Designing a nanobody against a VapC family toxin

The target is a VapC family toxin of a type II toxin-antitoxin system, from an unclassified Lacihabitans: MTYLIDTHALIWFFNDPLRLSEVAYNLIENRNTPCSISKTSLFEIAIKSNIGKLNFNLSIEKIENTLIILGINVLQLESKYLDYLIKLPQFSDHKDPFDRLIISTAAVDNLKIITKDEKFNLYQNIVETVW

The starting binder is a nanobody: QVQLQESGGGLVQAGGSLRLSCAASGYTYVPNIMGWYRQAPGKEREFVAAIRVYGSTDYADSVKGRFTISRDNAKNTVYLQMNSLKPEDTAVYYCAAFSVALGGRLYWGQGTQVTVSS

Modelled complex:
Amino acid sequence: MTYLIDTHALIWFFNDPLRLSEVAYNLIENRNTPCSISKTSLFEIAIKSNIGKLNFNLSIEKIENTLIILGINVLQLESKYLDYLIKLPQFSDHKDPFDRLIISTAAVDNLKIITKDEKFNLYQNIVETVW
Amino acid sequence: QVQLQESGGGLVQAGGSLRLSCAASGYTYVPNIMGWYRQAPGKEREFVAAIRVYGSTDYADSVKGRFTISRDNAKNTVYLQMNSLKPEDTAVYYCAAFSVALGGRLYWGQGTQVTVSS
């Protein structure tokens, strides 16, 4: 089973690991767990840092280097993910473009999403989640 | 700047007990793993015990049942309760911390001497 870490779980793993569930934390921390993040999450971190909503002590480059040390793969933004996003069902109560691209990425690559966000359950027939 | 400060070392008779403490200072992050290593004169540094942020522990076989590691995440402090001490436990004990927030690097304390007399 291969996992995709959502943006908030990634931020918490770095800055505040006690906000992760024990299950989520153990999946991410174990080097034998095949985990990925999307480059989209790094983009979101950069935007939130720029507008003052996030104070991350590491540069994006240092975050990526740390992910390499941890054995966590960084998925690039690929056309296949965007093509899936075009077809992803719309819900009036979930419009976040970063989350929807993460869901599309997981659907295309058959990944299980590590997320606390219960709004991902709207997509339960498309992706599985764990927390 | 991140610093690890050990305390609680000293001289003790065989069969006695000591409690080591190590506080992480200079940052507000919770270390993902904290632990203890030891080094006797002329020997390589060896693993003693580690504890993860959610409390799971690992011990070297030579200390199982005698040593107990615990942590206080609010204070970023790790403890090593050492019971039934033997002369072969004599070493410099080093605190270690692994923090993803600091780039996924292992940080070391200066060490504290534990001497167990027969």

The site is mostly helical, spanning the target's Phe13 to Glu29 along with Asn57, Leu58, Thr66, Ile69 and Leu70. Numbering is sequential along each chain, not by an antibody scheme. Structures and binding outcomes alike are computed, not measured. Each mutant alters the working design, the best binder so far, and is compared with it.

What are Val30→Ser in CDR1 and Phe98→Leu in CDR3 predicted to do to the interaction? They loosen it greatly. Val30 rests against the target's Pro17, which serine only grazes, and Phe98 meets the target's Leu70, which leucine does not reliably reach. Either loss of nonpolar contact could be responsible.

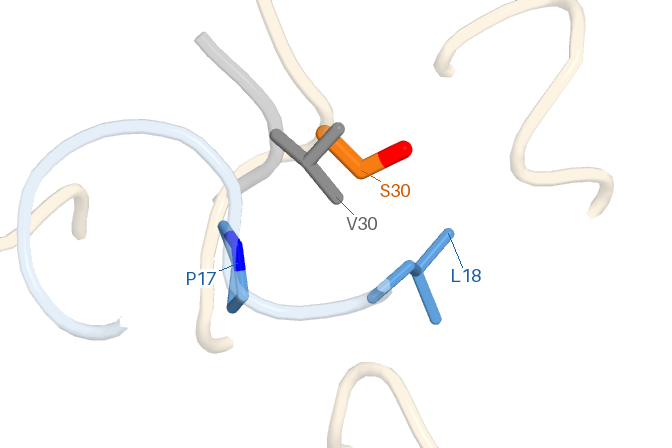
Val30→Ser beside Pro17 and Leu18, with the old side chain gray, the new one orange and target residues blue. Throughout, dashed lines are the polar contacts of just the one model drawn; some don't hold up in repeat predictions, and the text doesn't count them.

Might Arg52→Glu in CDR2 be expected to bind more poorly? Yes, far more poorly. Arg52 forms a salt bridge with the target's Glu29, whereas the mutant has no reliable modelled placement. Facing one negative charge with another probably causes repulsion.

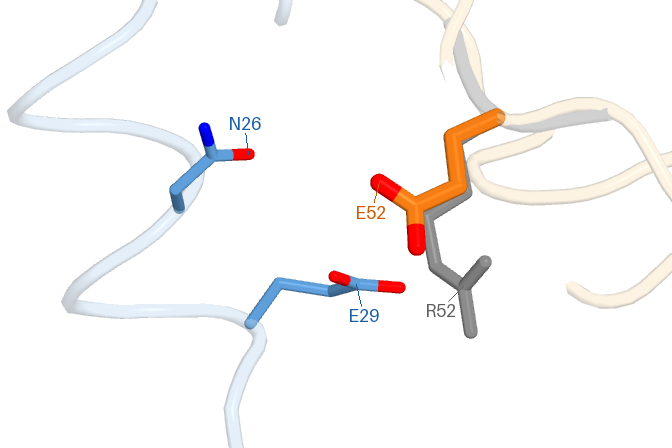
Arg52→Glu, laid onto the earlier pose, near the target's Asn26 and Glu29.

Are Tyr29→Ser in CDR1 and Tyr54→Val in CDR2 likely to make the binder stickier? No, much less sticky. Tyr29 touches the target's Asn15 and hydrogen-bonds to its Asn57. Tyr54 lies against the target's Ser21, Glu22 and Tyr25 and hydrogen-bonds to its Leu20 backbone. With both rings gone, the binder's position becomes uncertain.

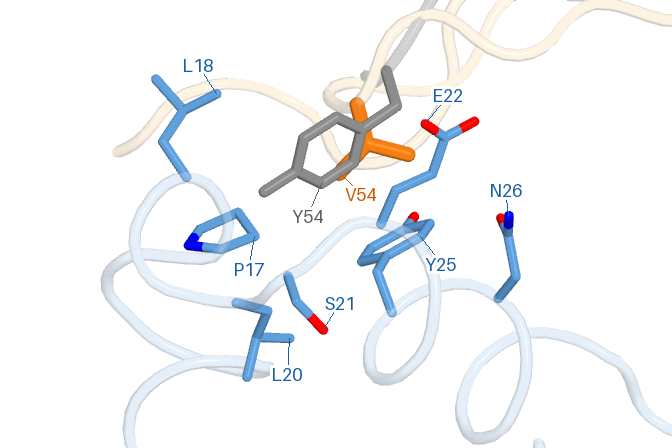
Tyr54→Val among the target's Leu20, Ser21, Glu22 and Tyr25.

What are Tyr54→Gly and, in CDR3, Ala101→Gly likely to do to binding? Likely diminish it sharply, with no convincing complex emerging. Ala101 only brushes the target's Phe14, Asn15 and Leu58, so the lost ring is the stronger suspect, though either glycine could make its loop too flexible.

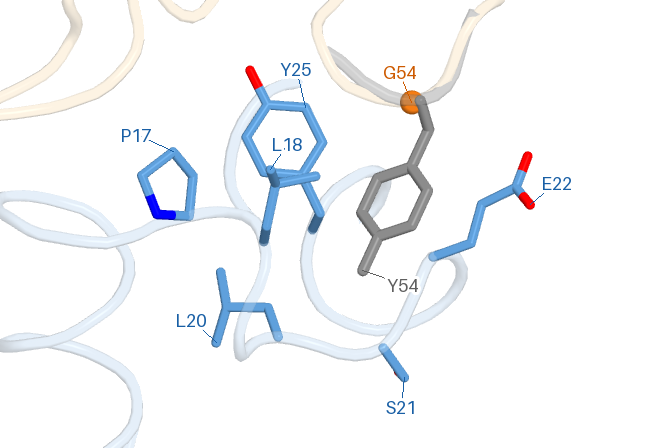
Tyr54→Gly, laid onto the earlier pose, near the target's Ser21, Glu22 and Tyr25.

Is Tyr54→Phe likely to hurt the interaction? No, it should help. The hydrogen bond to the target's Leu20 disappears, but the ring keeps its other partners and adds the target's Leu18. Ring packing seems to matter more here than the hydroxyl. This mutant becomes the working design.

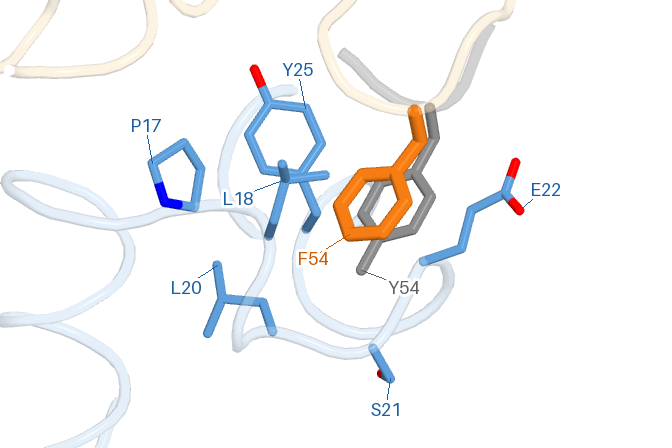
Tyr54→Phe among the target's Leu18, Leu20, Ser21, Glu22 and Tyr25.

Does Val100→Ile in CDR3 leave predicted binding better or worse? Worse. Both side chains nestle against the target's Phe13, Phe14 and Leu70, so the contacts do not explain the drop. This hydrophobic patch may have little room for an extra carbon.

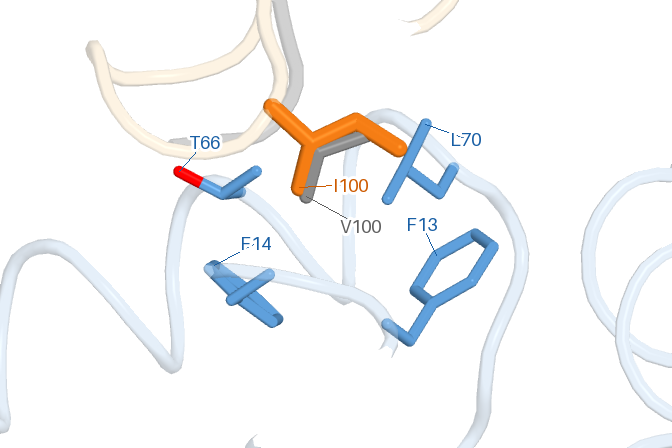
Val100→Ile against the target's Phe13, Phe14 and Leu70.

What does Tyr29→Val do to the modelled interaction? Nothing notable. Valine touches the target's Asn15, as tyrosine does in the working design. Binder Val30 gains the target's Leu18, while binder Val53 and Phe54 lose the target's Pro17 and Ser21, respectively. The mutation is not kept.

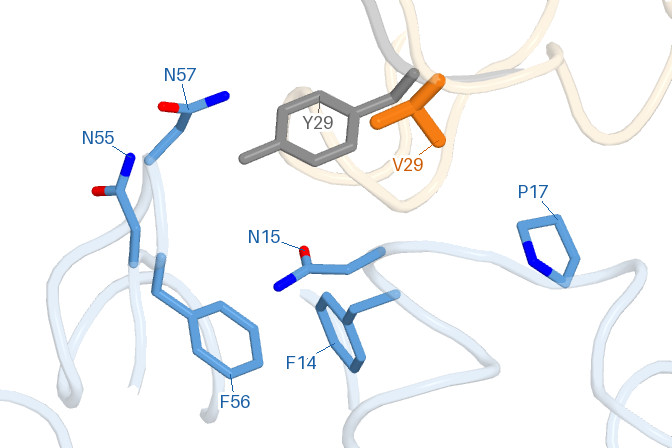
Tyr29→Val near the target's Asn15, Pro17 and Asn57.

Might Phe54→Trp with Leu102→Phe in CDR3 be expected to bind more poorly? Yes, by a wide margin. Tryptophan keeps the same partners, and either residue at 102 only skims the target's Leu58. However, two hydrogen bonds vanish: binder Asn32 to target Tyr25, and the binder's Gly103 backbone to target Thr66. The added bulk may shift the binder.

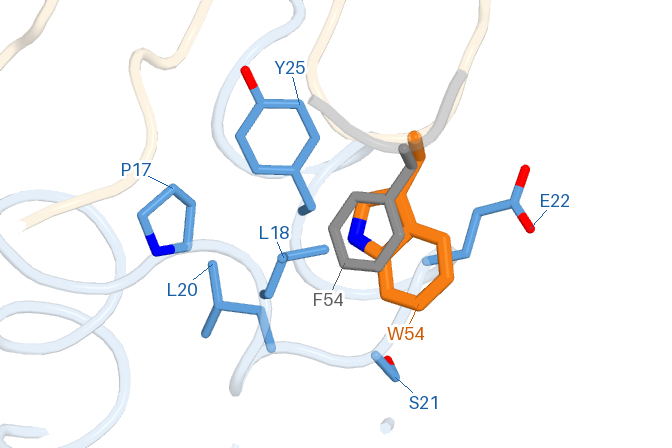
Phe54→Trp among the target's Leu18, Ser21, Glu22 and Tyr25.

Is Tyr29→Phe likely to make the binder stickier? No, it is likely unchanged. Phenylalanine keeps the target's Asn15 and also reaches its Asn57, suggesting that neither the hydroxyl nor this extra contact matters much. Tyrosine stays.

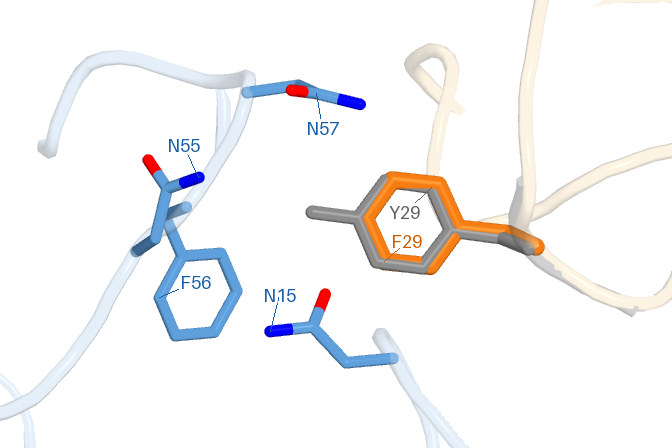
Tyr29→Phe near the target's Asn15 and Asn57.

What are Arg52→Asn and, in CDR3, Leu106→Ile likely to do to binding? Likely enhance it. Asparagine trades the salt bridge for hydrogen bonds to the target's Asn26 and Glu29, and sits against its Tyr25. Binder Ile33 now meets Glu29 too. Position 106 has no lasting contact either way, so the short amide is the likelier cause, though it is not tested alone. Both mutations enter the working design.

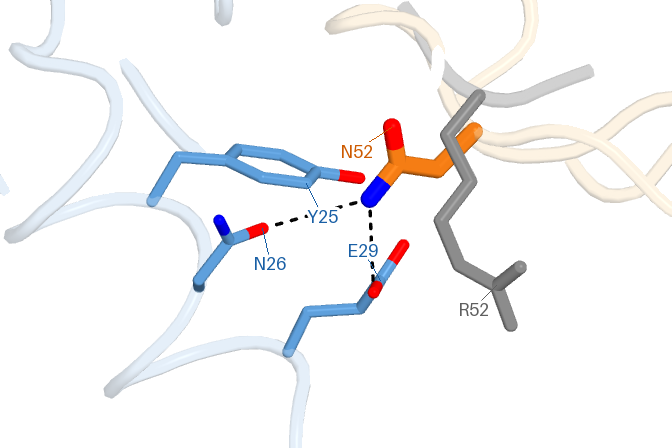
Arg52→Asn beside the target's Tyr25, Asn26 and Glu29.

Are Pro31→Phe in CDR1 and Ala101→Gly likely to hurt the interaction? Yes, they likely do. Neither residue at 31 holds onto the target, and Gly101 actually gains a backbone hydrogen bond with the target's Phe14. The contacts do not account for the loss, which might reflect floppier loops.

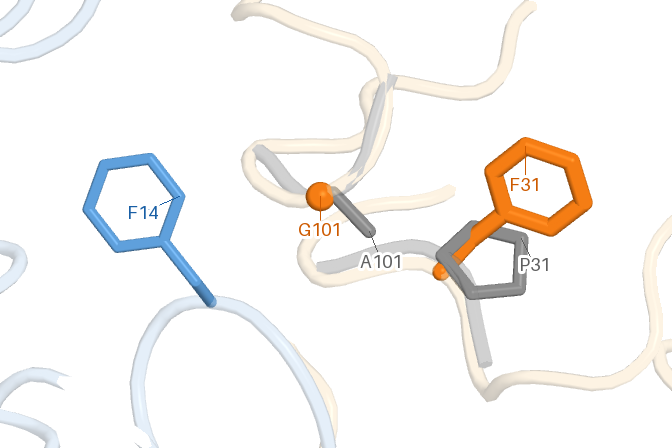
Ala101→Gly and Pro31→Phe, shown with the target's Phe14.

Do Tyr29→Arg and Phe54→Trp leave predicted binding better or worse? Worse. Arginine keeps the contact with the target's Asn15, but tryptophan loses the target's Leu18. The larger ring may fit less well, although the new charge could also contribute.

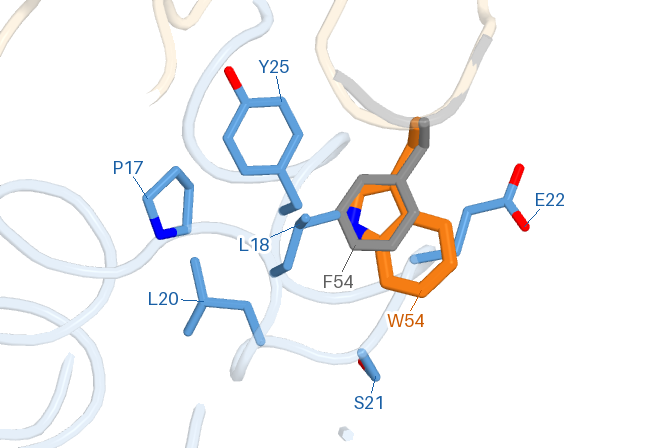
Phe54→Trp near the target's Leu18, Ser21, Glu22 and Tyr25.

What does Gly104→Ala in CDR3 do to the modelled interaction? It holds about steady. Glycine hardly reaches the target's Thr66 and Ile69, whereas alanine settles against its Ile69 and Leu70. Meanwhile, binder Gly103 loses its hydrogen bond to Thr66, perhaps cancelling the gain. Glycine stays.

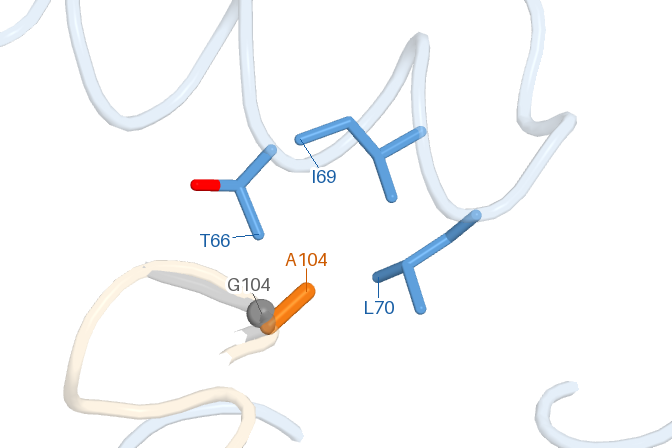
Gly104→Ala beside the target's Thr66, Ile69 and Leu70.

Might Tyr29→Phe with Asn32→Ser in CDR1 be expected to bind more poorly? Yes, much more poorly. Phe29 still touches the target's Asn15, but the shorter Ser32 loses the hydrogen bond to the target's Tyr25. Since Tyr29→Phe alone is neutral in the earlier working design, suspicion falls on serine.

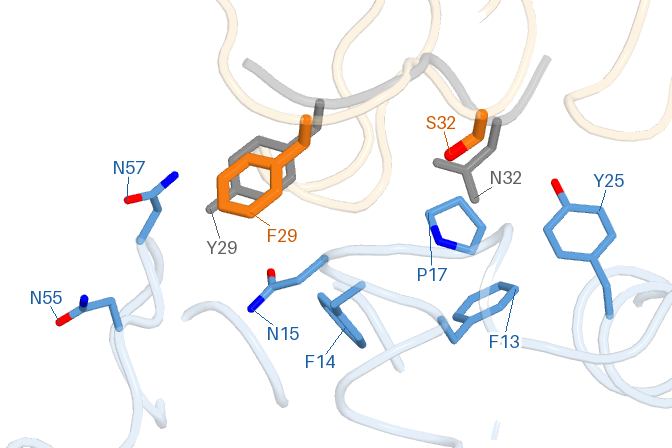
Asn32→Ser and Tyr29→Phe near the target's Asn15 and Tyr25.

Is Tyr29→Val, now alongside Asn52 and Ile106, likely to make the binder stickier? Yes, likely stickier. Valine keeps the target's Asn15 and adds its Pro17, which binder Val30 now contacts as well. The same mutation is neutral without Asn52 and Ile106, so its value seems to depend on how the rest of the binder sits. It joins the working design.

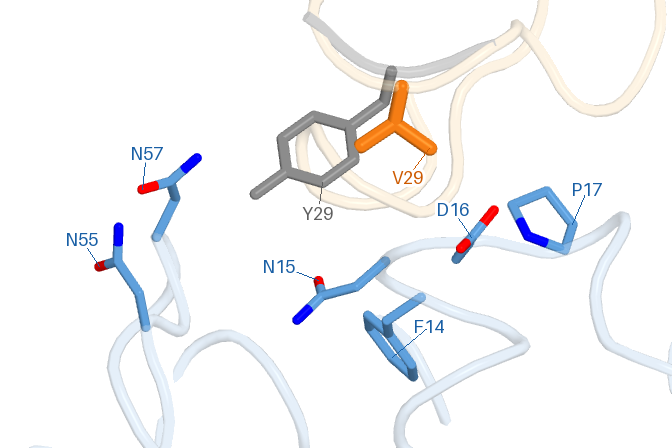
Tyr29→Val beside the target's Asn15 and Pro17.

What is Phe54→Asn likely to do to binding? Likely diminish it severely, leaving no dependable placement for the binder. A small polar amide presumably cannot replace the ring's broad contact with the target's Leu18, Ser21, Glu22 and Tyr25.

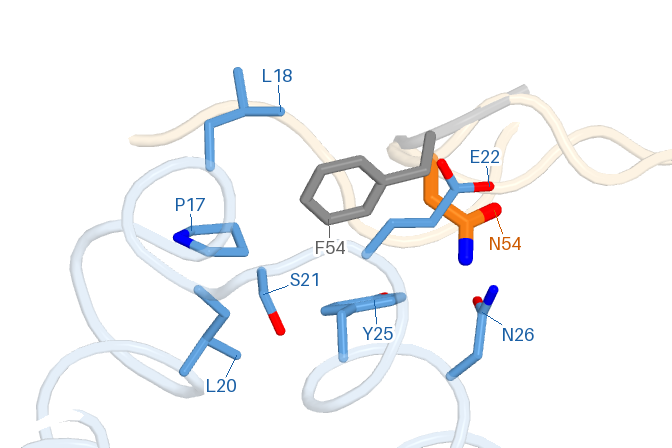
Phe54→Asn, laid onto the earlier pose, near the target's Leu18, Ser21, Glu22 and Tyr25.

Are Val30→Ile and Val100→Gly likely to hurt the interaction? Yes, the predicted harm is large, and the binder's position is unresolved. Glycine leaves no side chain for the target's Phe13, Phe14 and Leu70, a plausible cause, but isoleucine could also crowd the target's Pro17.

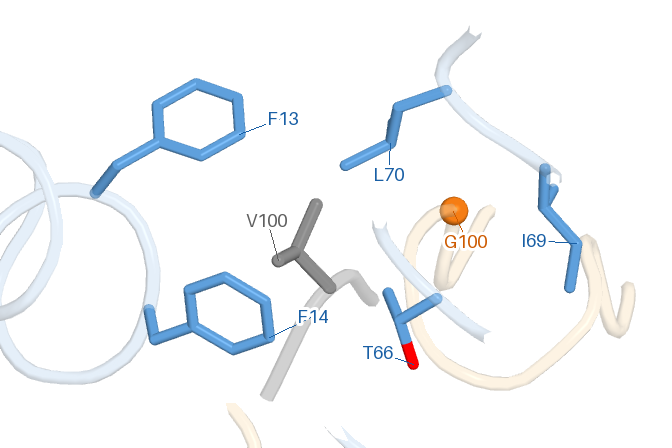
Val100→Gly, laid onto the earlier pose, near the target's Phe13, Phe14 and Leu70.

The best design overall carries Tyr29→Val, Arg52→Asn, Tyr54→Phe and Leu106→Ile. It is predicted to bind far better than the starting nanobody, with a confidently modelled interface.

Its sequence is: QVQLQESGGGLVQAGGSLRLSCAASGYTVVPNIMGWYRQAPGKEREFVAAINVFGSTDYADSVKGRFTISRDNAKNTVYLQMNSLKPEDTAVYYCAAFSVALGGRIYWGQGTQVTVSS

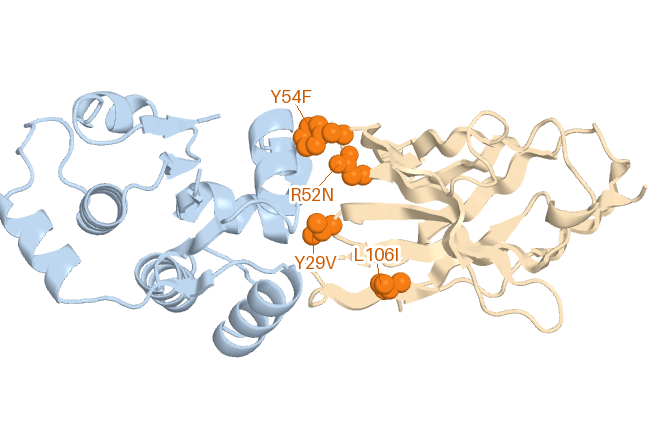
The final complex, with the target pale blue, the binder pale orange and side chains that differ from the start as orange spheres.

So what does this target want? The predictions favor closely fitted nonpolar side chains: phenylalanine at binder position 54 against the target's Leu18, Ser21, Glu22 and Tyr25, and valine at 100 against its Phe13, Phe14 and Leu70. The binder's Val53 and Phe98 extend these patches, and its Val29 and Val30 cover the target's Pro17, with position 29 tolerating several residues. For polar contacts, they favor asparagine at binder position 32 for the target's Tyr25 and at 52 for its Asn26 and Glu29, while the binder's Gly103 backbone bonds to the target's Thr66.

The predictions argue against a negative charge at binder position 52, a small polar residue at 54 and isoleucine at 100. With less certainty, since these mutations come in pairs, they also disfavor valine, glycine or tryptophan at 54, glycine at 101, and shrinking the side chains at 30, 32, 98 or 100.